# A minibinder on the surface of YhbY

The surface covered by the binder in this study was partly loop and partly helix. It belonged to YhbY, a ribosome assembly RNA-binding protein from Syntrophobacteraceae, and ran from a tryptophan-rich stretch near the amino terminus, across a patch of small aliphatic side chains, to a helix bearing charged residues.

Target sequence: MREARNGRSKGPWWQEGVDLSTLAWEPRPSGELTGKQRGYLKSLAHTLDPVVHIGQEGVTAAVVSEIRKQLLHHELIKVKWLGLSGEDGPKKAQARDLARTVGAHFVQLVGHMVVLYRAPDAGALEEGRAPKIPLPSAS

Starting design, a helical minibinder of 93 residues: SEEELREAVRRNLEAMRRYALERVEVYREKGFSPEQAGRLVALILELAAEMMGDEELREVAEEVRRLAREGASFDELMRRFDEAMEEAIREVQ

Backbone model:
């Protein structure tokens, strides 16, 4: 199986143009948001439209991949999670697990809307790229 | 290069396996159901399957979801998950 999958033309991980940053599984973002930072992000988020919808199929691999892409582009996003139900435990805990799975900070849950944040990677900041959403000082 | 990609895939699979093991231990300690753990580890298998283009892993994810709905224990779900992830990691080297 490995030999067939590692052949010259098999498997998506061998595909030309694969973005290695999407393969870097890191379920925890660096650091914790302070209350001030979270409050700031909440204030920005209320005007956002959701960019990802989680439908009847729930949190699928495709959904996770799309959320990660949107975080890389926007840093702060809103996800509409229609199937989020208290039957499987507290909704907030489920939303926090989603954030962990996609490598983001959990900012807020309002109804079926989950707000997620991920800062630019340290490498991008070292190269002088400014964050799209600069956070207030952590002090 | 293909060597760098293969190593990145292997590291991701190992991180996914470690994440699942850690989360299931939290679920046990907090009194979450085995079905909730089963849904989590099935999702991780689906992510691994998508990353590798591996239909066998996708089939295992479906099997784990079924086992979870049928009342399988934490240990049974994790054994099946771990066997599949270890095989996937070995195949990437």
């Amino acid at each position: 199986m490995r030999e067939a999958r590692n052949g010259r033309s098999k498997g998506p991980w061998w595909q030309e143009g694969v973005d290695l940053s999407t393969l870097a599984w890191e379920p925890r973002p660096s650091g914790e948001l302070t209350g001030k930072q979270r409050g700031y992000l909440k204030s920005l988020a209320h005007t956002l439209d959701p960019v990802v919808h989680i439908g009847q199929e729930g949190v699928t691999a495709a959904v996770v991949s799309e959320i990660r892409k949107q975080l890389l582009h926007h840093e702060l996003i809103k996800v509409k999670w229609l199937g989020l139900s208290g039957e499987d435990g507290p909704k907030k805990a489920q939303a926090r697990d989603l954030a962990r799975t996609v490598g983001a900070h959990f900012v807020q849950l309002v109804g079926h809307m989950v707000v997620l944040y991920r800062a630019p990677d340290a490498g991008a900041l070292e190269e002088g790229r400014a964050p799209k959403i600069p956070l207030p000082s952590a002090s | 290069s293909e060597e760098e990609l293969r190593e990145a895939v292997r590291r991701n699979l190992e991180a996914m396996r470690r994440y699942a093991l850690e989360r299931v231990e939290v679920y046990r300690e907090k009194g979450f159901s085995p079905e909730q753990a089963g849904r989590l580890v099935a999702l991780i298998l689906e992510l691994a399957a998508e990353m590798m283009g591996d239909e066998e892993l996708r089939e295992v994810a479906e099997e784990v979801r079924r086992l979870a709905r049928e009342g399988a224990s934490f240990d049974e779900l994790m054994r099946r998950f771990d066997e599949a992830m270890e095989e996937a990691i070995r195949e990437v080297q």

The starting design met this surface with its first two helices. Each variant was made from the best design so far, called the parent, and compared with it; all mutations were in the binder. However plausible they seem, the structures and binding effects described here were computed, not measured.

## Arg39Gln and Leu47Phe

In the Arg39Gln/Leu47Phe variant, predicted recognition of the target was much poorer, and no reliable complex emerged. On helix 2 of the parent, Arg39 formed a salt bridge with target Asp88, and Leu47 lay against target Trp25, Ala61 and Val64. Glutamine lacks the charge, and phenylalanine may have crowded the patch. The starting design remained the parent.

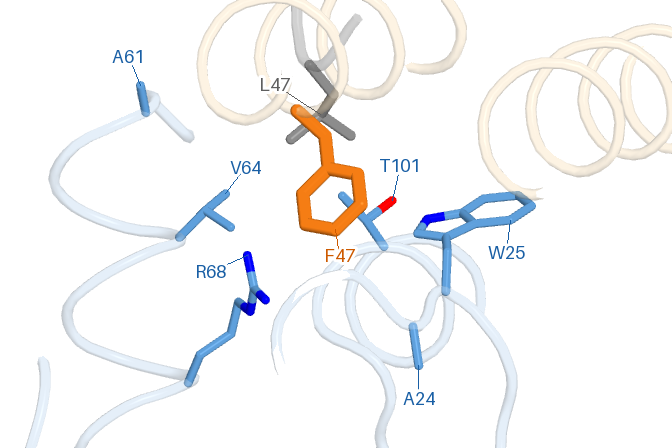
Leu47Phe beside target Trp25, Ala61 and Val64, with the old side chain gray, the new one orange and target residues blue. Here and below, any dashes link polar atoms that lie close in one sampled model; the text follows the consensus of the predictions, so the two can differ.

## Arg6Ala and Met51Tyr

The Arg6Ala and Met51Tyr mutations together spared predicted affinity. Alanine gave up the contact of Arg6 with target Trp13, while Tyr51 rested on target Leu20 where methionine had met Leu23. The binder shifted, bringing its Tyr27 against target Asp97 and its Phe32 against Gly89, but drawing its Leu5 off Trp14. Gains and losses perhaps cancelled, and the parent was retained.

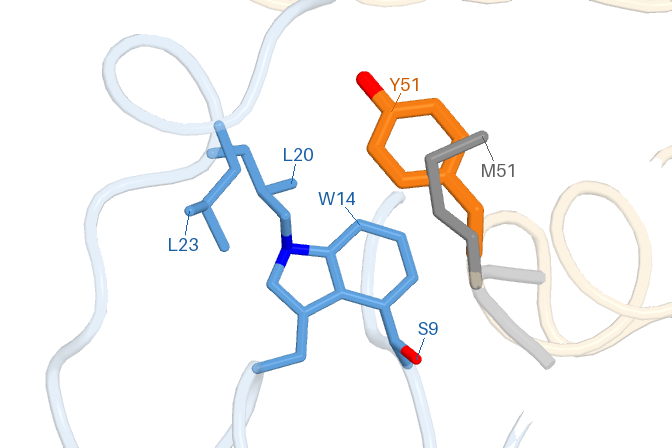
Met51Tyr with target Trp14, Leu20 and Leu23.

## Arg23Glu and Met52Ile

Arg23Glu with Met52Ile was expected to weaken binding, and the binder's placement became uncertain. Arg23, on helix 1, had paired with target Asp97 while lying close to the like charge of target Arg100. Glutamate might suit that arginine but would repel the aspartate. Branched isoleucine may also have fitted target Trp13 less well than flexible Met52. Neither was kept.

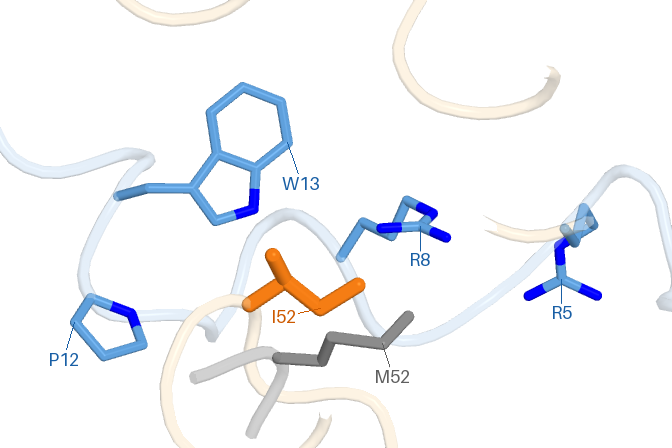
Met52Ile near target Pro12 and Trp13.

## Tyr19Phe and Asp54Ser

With Tyr19Phe and Asp54Ser, the complex was predicted to form much more readily. Tyr19, on helix 1, had touched target Trp25, Pro27 and Arg100 and hydrogen-bonded to Thr101. Phenylalanine, lacking the hydroxyl, lay against Trp25, Asp97 and Arg100. The binder moved, setting its Glu2 on target Trp14 and its Phe32 on Pro90, while its Arg23 packed against Asp97 instead of Arg100.

Losing the hydroxyl may have let the ring settle better. Loop position 54 made no lasting target contact with either side chain, but an indirect contribution could not be excluded. This variant became the parent.

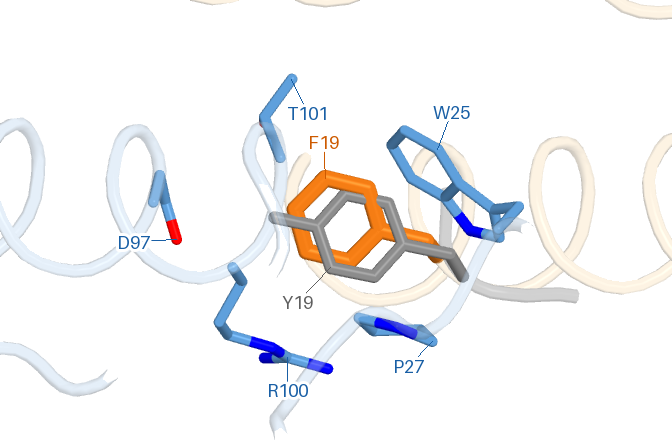
Tyr19Phe among target Trp25, Pro27, Asp97, Arg100 and Thr101.

## Glu2Asp and Tyr27Phe

The computed effect of Glu2Asp and Tyr27Phe on binding was strongly detrimental, leaving no dependable binding mode. Aspartate shortened the side chain that had reached target Trp14. At the other end of helix 1, phenylalanine removed the hydroxyl through which Tyr27 had hydrogen-bonded to target Asp97. Either loss could have mattered, and the parent stood.

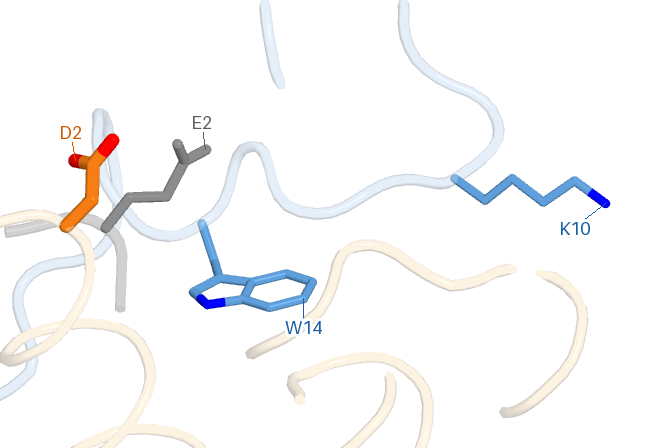
Glu2Asp near target Lys10 and Trp14.

## Glu22Lys and Arg23Lys

In the Glu22Lys/Arg23Lys variant, modelled recognition was far poorer, with no well-defined complex. The parent's Glu22 and Arg23 formed complementary salt bridges with target Arg100 and Asp97, respectively. Lys22 would turn attraction into repulsion, and Lys23, although still positive, lacks the flat guanidinium group that pairs so well with a carboxylate. Both were discarded.

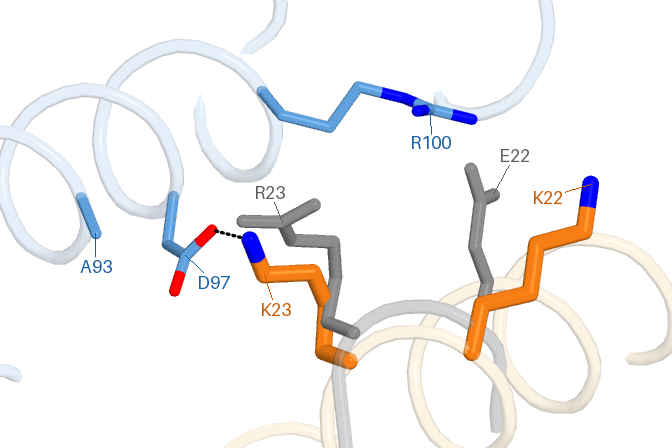
Glu22Lys and Arg23Lys with target Ala93, Asp97 and Arg100.

## Tyr27Phe and Arg39Glu

The Tyr27Phe and Arg39Glu mutations severely compromised predicted affinity, and the binder found no convincing position. The hydrogen bond to target Asp97 was again ruled out, and an acid replaced the partner of target Asp88. This repeat cast suspicion on Tyr27Phe, though it never appeared alone. The parent was unchanged.

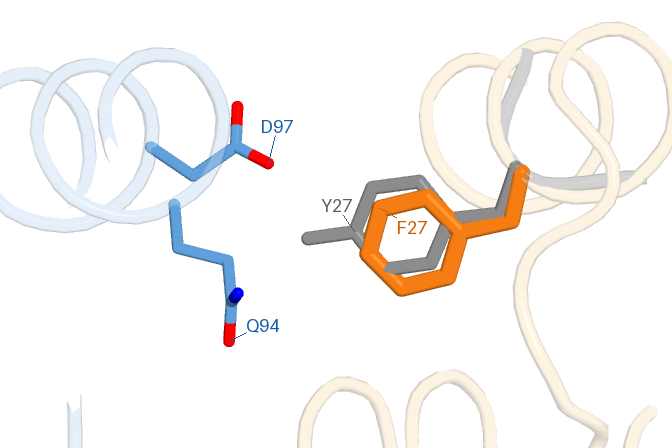
Tyr27Phe, laid onto the earlier design's pose, beside target Gln94 and Asp97.

## Met16Phe and Met52Gln

The expectation for Met16Phe with Met52Gln was much weaker binding; no trustworthy structure was obtained. Met16, on helix 1, had rested on target Trp25, where a rigid ring may have been harder to accommodate. Met52 had only grazed target Pro12 and Trp13, so its contacts offered little explanation. The pair was dropped.

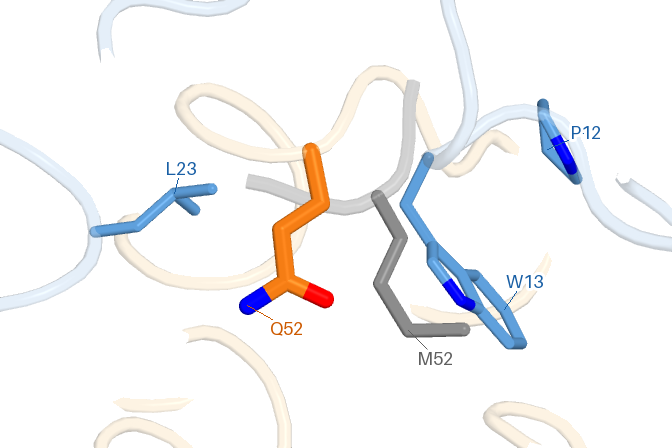
Met52Gln near target Pro12, Trp13 and Leu23.

## Asn12Ile and Leu47Gln

Given Asn12Ile and Leu47Gln, the binder was predicted to form its complex far less readily, and could not be placed with assurance. Asn12, on helix 1, had touched target Ala24 and Trp25 and hydrogen-bonded to the latter's backbone, which an isoleucine side chain cannot do. Glutamine put a polar amide where Leu47 had covered target Ala61 and Val64. Neither was retained.

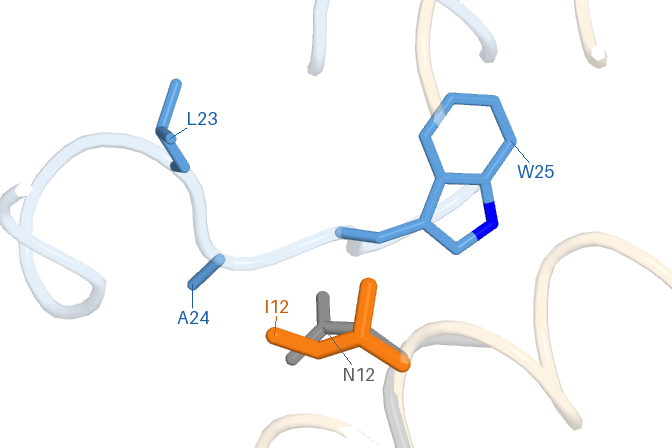
Asn12Ile, laid onto the earlier design's pose, beside target Leu23, Ala24 and Trp25.

## Glu46Ile and Glu91Asp

The predicted effect of Glu46Ile and Glu91Asp was detrimental. Ile46, on helix 2, still touched target Ala61 but lacked the glutamate's hydrogen bond to its backbone. Binder Leu43 and Leu47 gained contact with target Thr101 while leaving Thr60 and Ala61, respectively, and binder Ile44 left Trp25. The hydrogen bond may therefore have held the helix in register. Position 91, on helix 4, had no persistent target contact before or after. The parent was kept.

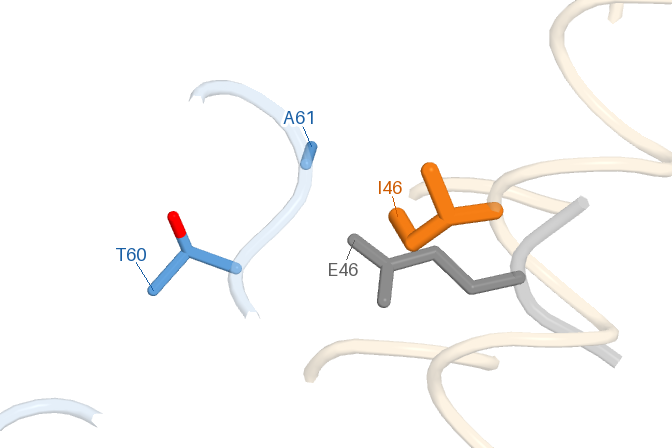
Glu46Ile with target Thr60 and Ala61.

## Met16Arg and Leu47Phe

In the Met16Arg/Leu47Phe variant, computed recognition was much poorer, and the complex was ill defined. Arginine brought a charge to the methionine's place on target Trp25, and phenylalanine again added bulk over target Ala61 and Val64. Both plausibly disturbed close nonpolar packing, and neither was carried forward.

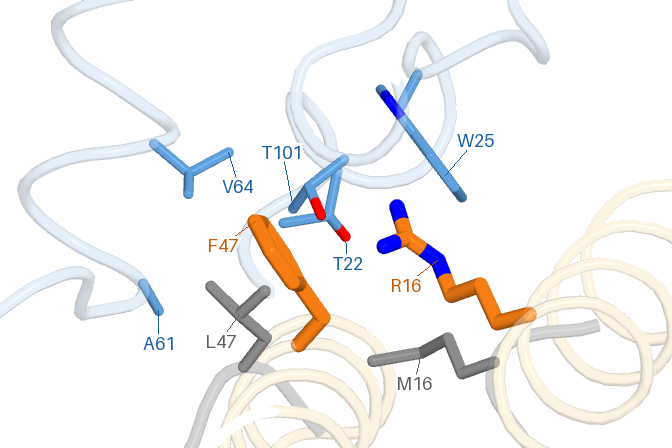
Met16Arg and Leu47Phe with target Trp25, Ala61, Val64 and Thr101.

## Phe19Leu and Gln36Arg

The Phe19Leu and Gln36Arg mutations greatly reduced predicted affinity and left the binding mode unresolved. Leucine offers less flat surface than the ring that had spanned target Trp25, Asp97 and Arg100. Gln36, on helix 2, had touched target Asp88; any attraction between that acid and the new arginine was evidently insufficient. The parent stayed.

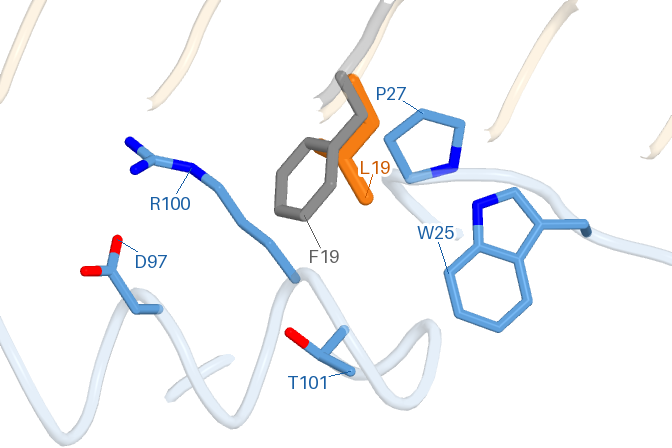
Phe19Leu among target Trp25, Asp97 and Arg100.

## Leu5Glu and Met16Leu

Leu5Glu with Met16Leu was expected to weaken binding sharply, and no credible arrangement was found. Glutamate placed a charge where Leu5, early in helix 1, had met target Trp14 and Leu20. Leucine preserved the nonpolar character of Met16, but its branching may have suited target Trp25 less well. The variant was set aside.

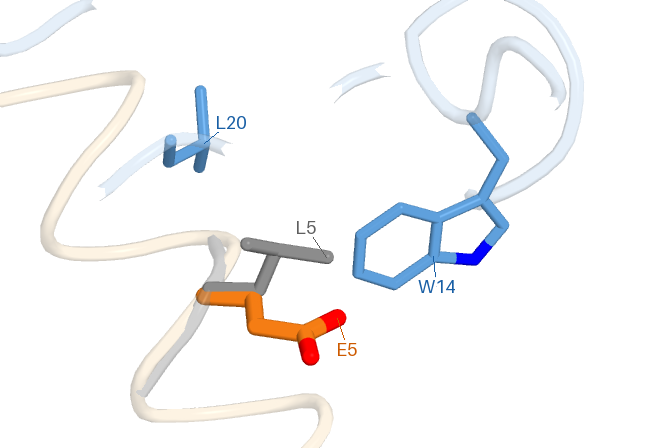
Leu5Glu, laid onto the earlier design's pose, beside target Trp14 and Leu20.

## Leu5Met and Glu22Tyr

With Leu5Met and Glu22Tyr, the complex was predicted to form less readily. Met5 kept the leucine's contacts with target Trp14 and Leu20 and added Trp13. Tyr22, however, found no steady partner in place of the glutamate's salt bridge to target Arg100. That loss seemed the likelier cause, and the parent was retained.

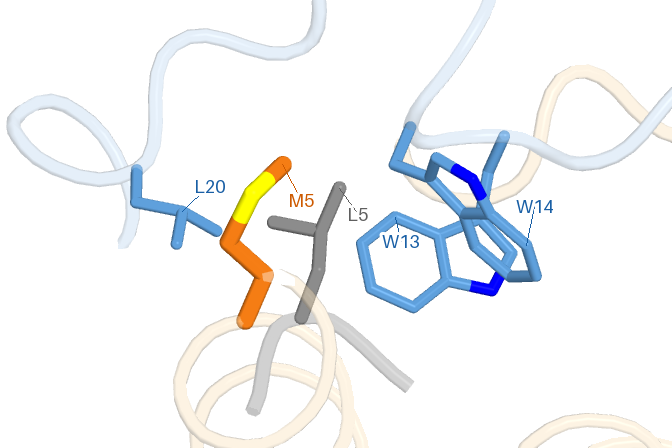
Leu5Met with target Trp13, Trp14 and Leu20.

## Leu43Glu and Met52Leu

The modelled effect of Leu43Glu and Met52Leu was highly detrimental, with the binder's position left in doubt. Leu43, on helix 2, had covered target Val59, Thr60 and Val64, a largely nonpolar site where burying a carboxylate would be costly. Met52Leu was a milder change at a marginal contact with target Pro12 and Trp13. Neither was adopted.

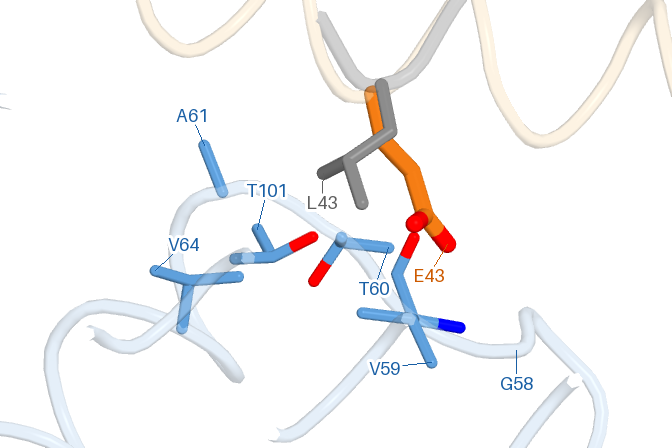
Leu43Glu, laid onto the earlier design's pose, beside target Val59, Thr60 and Val64.

## Leu43Tyr and Gly53Pro

In the Leu43Tyr/Gly53Pro variant, predicted recognition was far poorer, and no clear complex resulted. Tyrosine may have been too large for the leucine's site on target Val59, Thr60 and Val64. Gly53 had merely brushed target Pro12, but proline could have strained the binder's loop. The parent again stood.

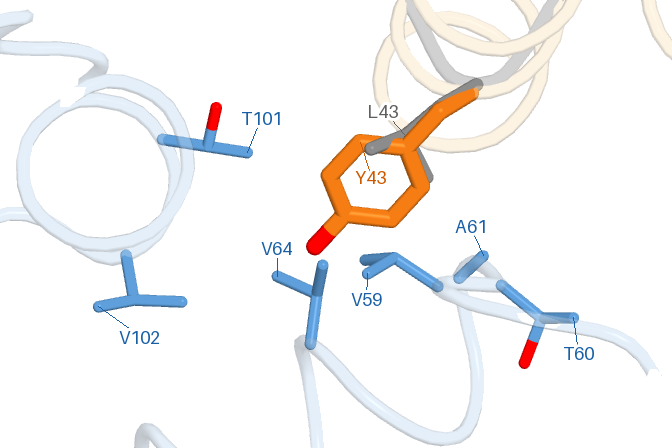
Leu43Tyr, laid onto the earlier design's pose, beside target Val59, Thr60 and Val64.

## Glu22Asp and Gln36Lys

The Glu22Asp and Gln36Lys mutations badly compromised predicted affinity. Lys36 turned the glutamine's contact with target Asp88 into a salt bridge, and binder Val9 gained target Leu23. Yet Asp22, apparently too short, no longer paired with target Arg100; binder Tyr27 also lost its hydrogen bond to Asp97, and Phe32 left Pro90. The new ion pair seemingly could not repay these losses, and the variant was discarded.

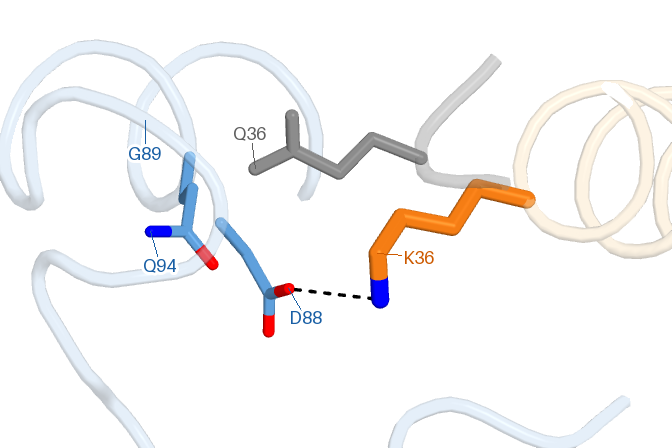
Gln36Lys with target Asp88, Gly89 and Gln94.

## Leu5Ala and Tyr27Asn

Leu5Ala with Tyr27Asn was expected to weaken binding greatly, and yielded no reliable placement. Alanine removed most of the side chain that had met target Trp14 and Leu20. Asparagine can donate a hydrogen bond, but probably could not reach target Asp97 as tyrosine had. Neither was kept.

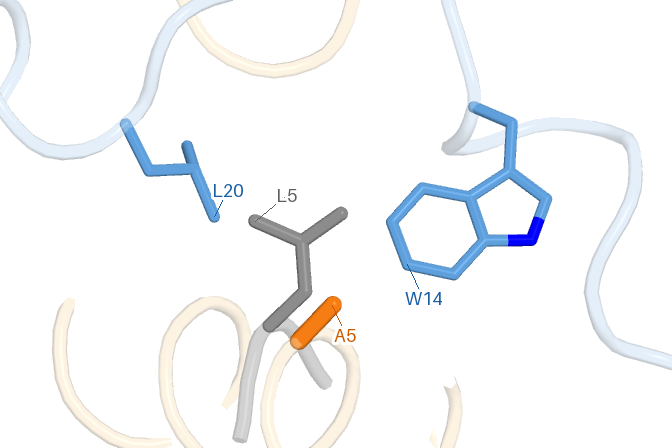
Leu5Ala, laid onto the earlier design's pose, beside target Trp14 and Leu20.

## Gln36Pro and Glu50Ala

With Gln36Pro and Glu50Ala, the complex was predicted to form more readily. Pro36 lay against target Gln94, where glutamine had touched Asp88, and Ala50 gave up the glutamate's faint contact with target Ala61. Binder Tyr27 gained target Ala93, and binder Leu40 reached Asp97. Proline is often well tolerated near the start of a helix and may have seated helix 2 more closely, although the mutations were not separated. Both were kept.

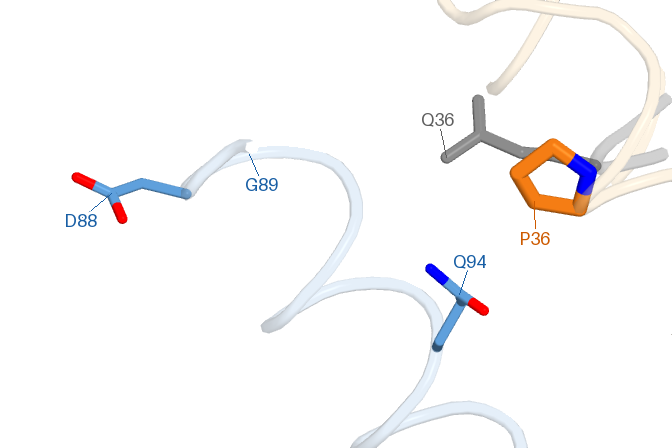
Gln36Pro with target Asp88, Gly89 and Gln94.

## What the target asked of a binder

This last variant was the best overall. It carried Tyr19Phe, Gln36Pro, Glu50Ala and Asp54Ser, had a confidently modelled interface, and was predicted to bind far better than the starting design.

Final design: SEEELREAVRRNLEAMRRFALERVEVYREKGFSPEPAGRLVALILELAAAMMGSEELREVAEEVRRLAREGASFDELMRRFDEAMEEAIREVQ

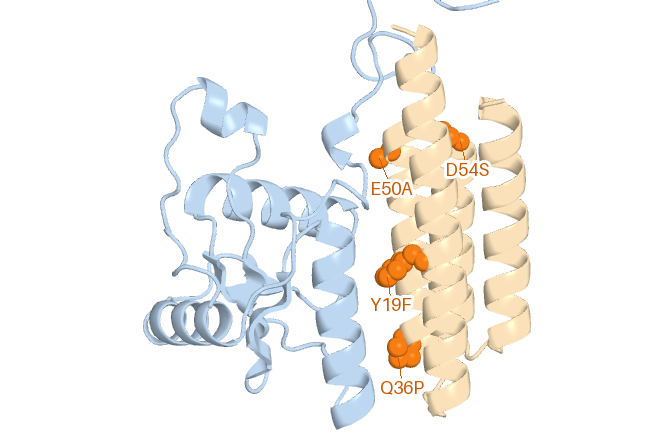
The whole final complex, with the target pale blue, the binder pale orange and side chains that differ from the start shown as orange spheres.

The predictions favored nonpolar side chains of closely matched size. Binder Met16, Phe19 and Ile44 covered target Trp25; Leu43 and Leu47 covered the patch from target Val59 to Val64; and Leu5, Val9 and Met52 met target Leu20 or Trp13. Binder Phe32 and Pro36 lay along the target's Gly89 to Gln94 segment.

Among polar groups, the predictions favored Arg23 and the Tyr27 hydroxyl facing target Asp97, and Glu46 bonded to the backbone of target Ala61. Variants replacing Asn12, Glu22 or Arg39 also fared worse, although their earlier contacts were not evident in the final complex.

Because mutations came in pairs, each preference remained an inference. The predictions argued against charges on the nonpolar patches, aromatic rings at binder positions 16, 43 and 47, shortened polar partners for target Asp97 and Arg100, and a new salt bridge bought at the expense of established contacts.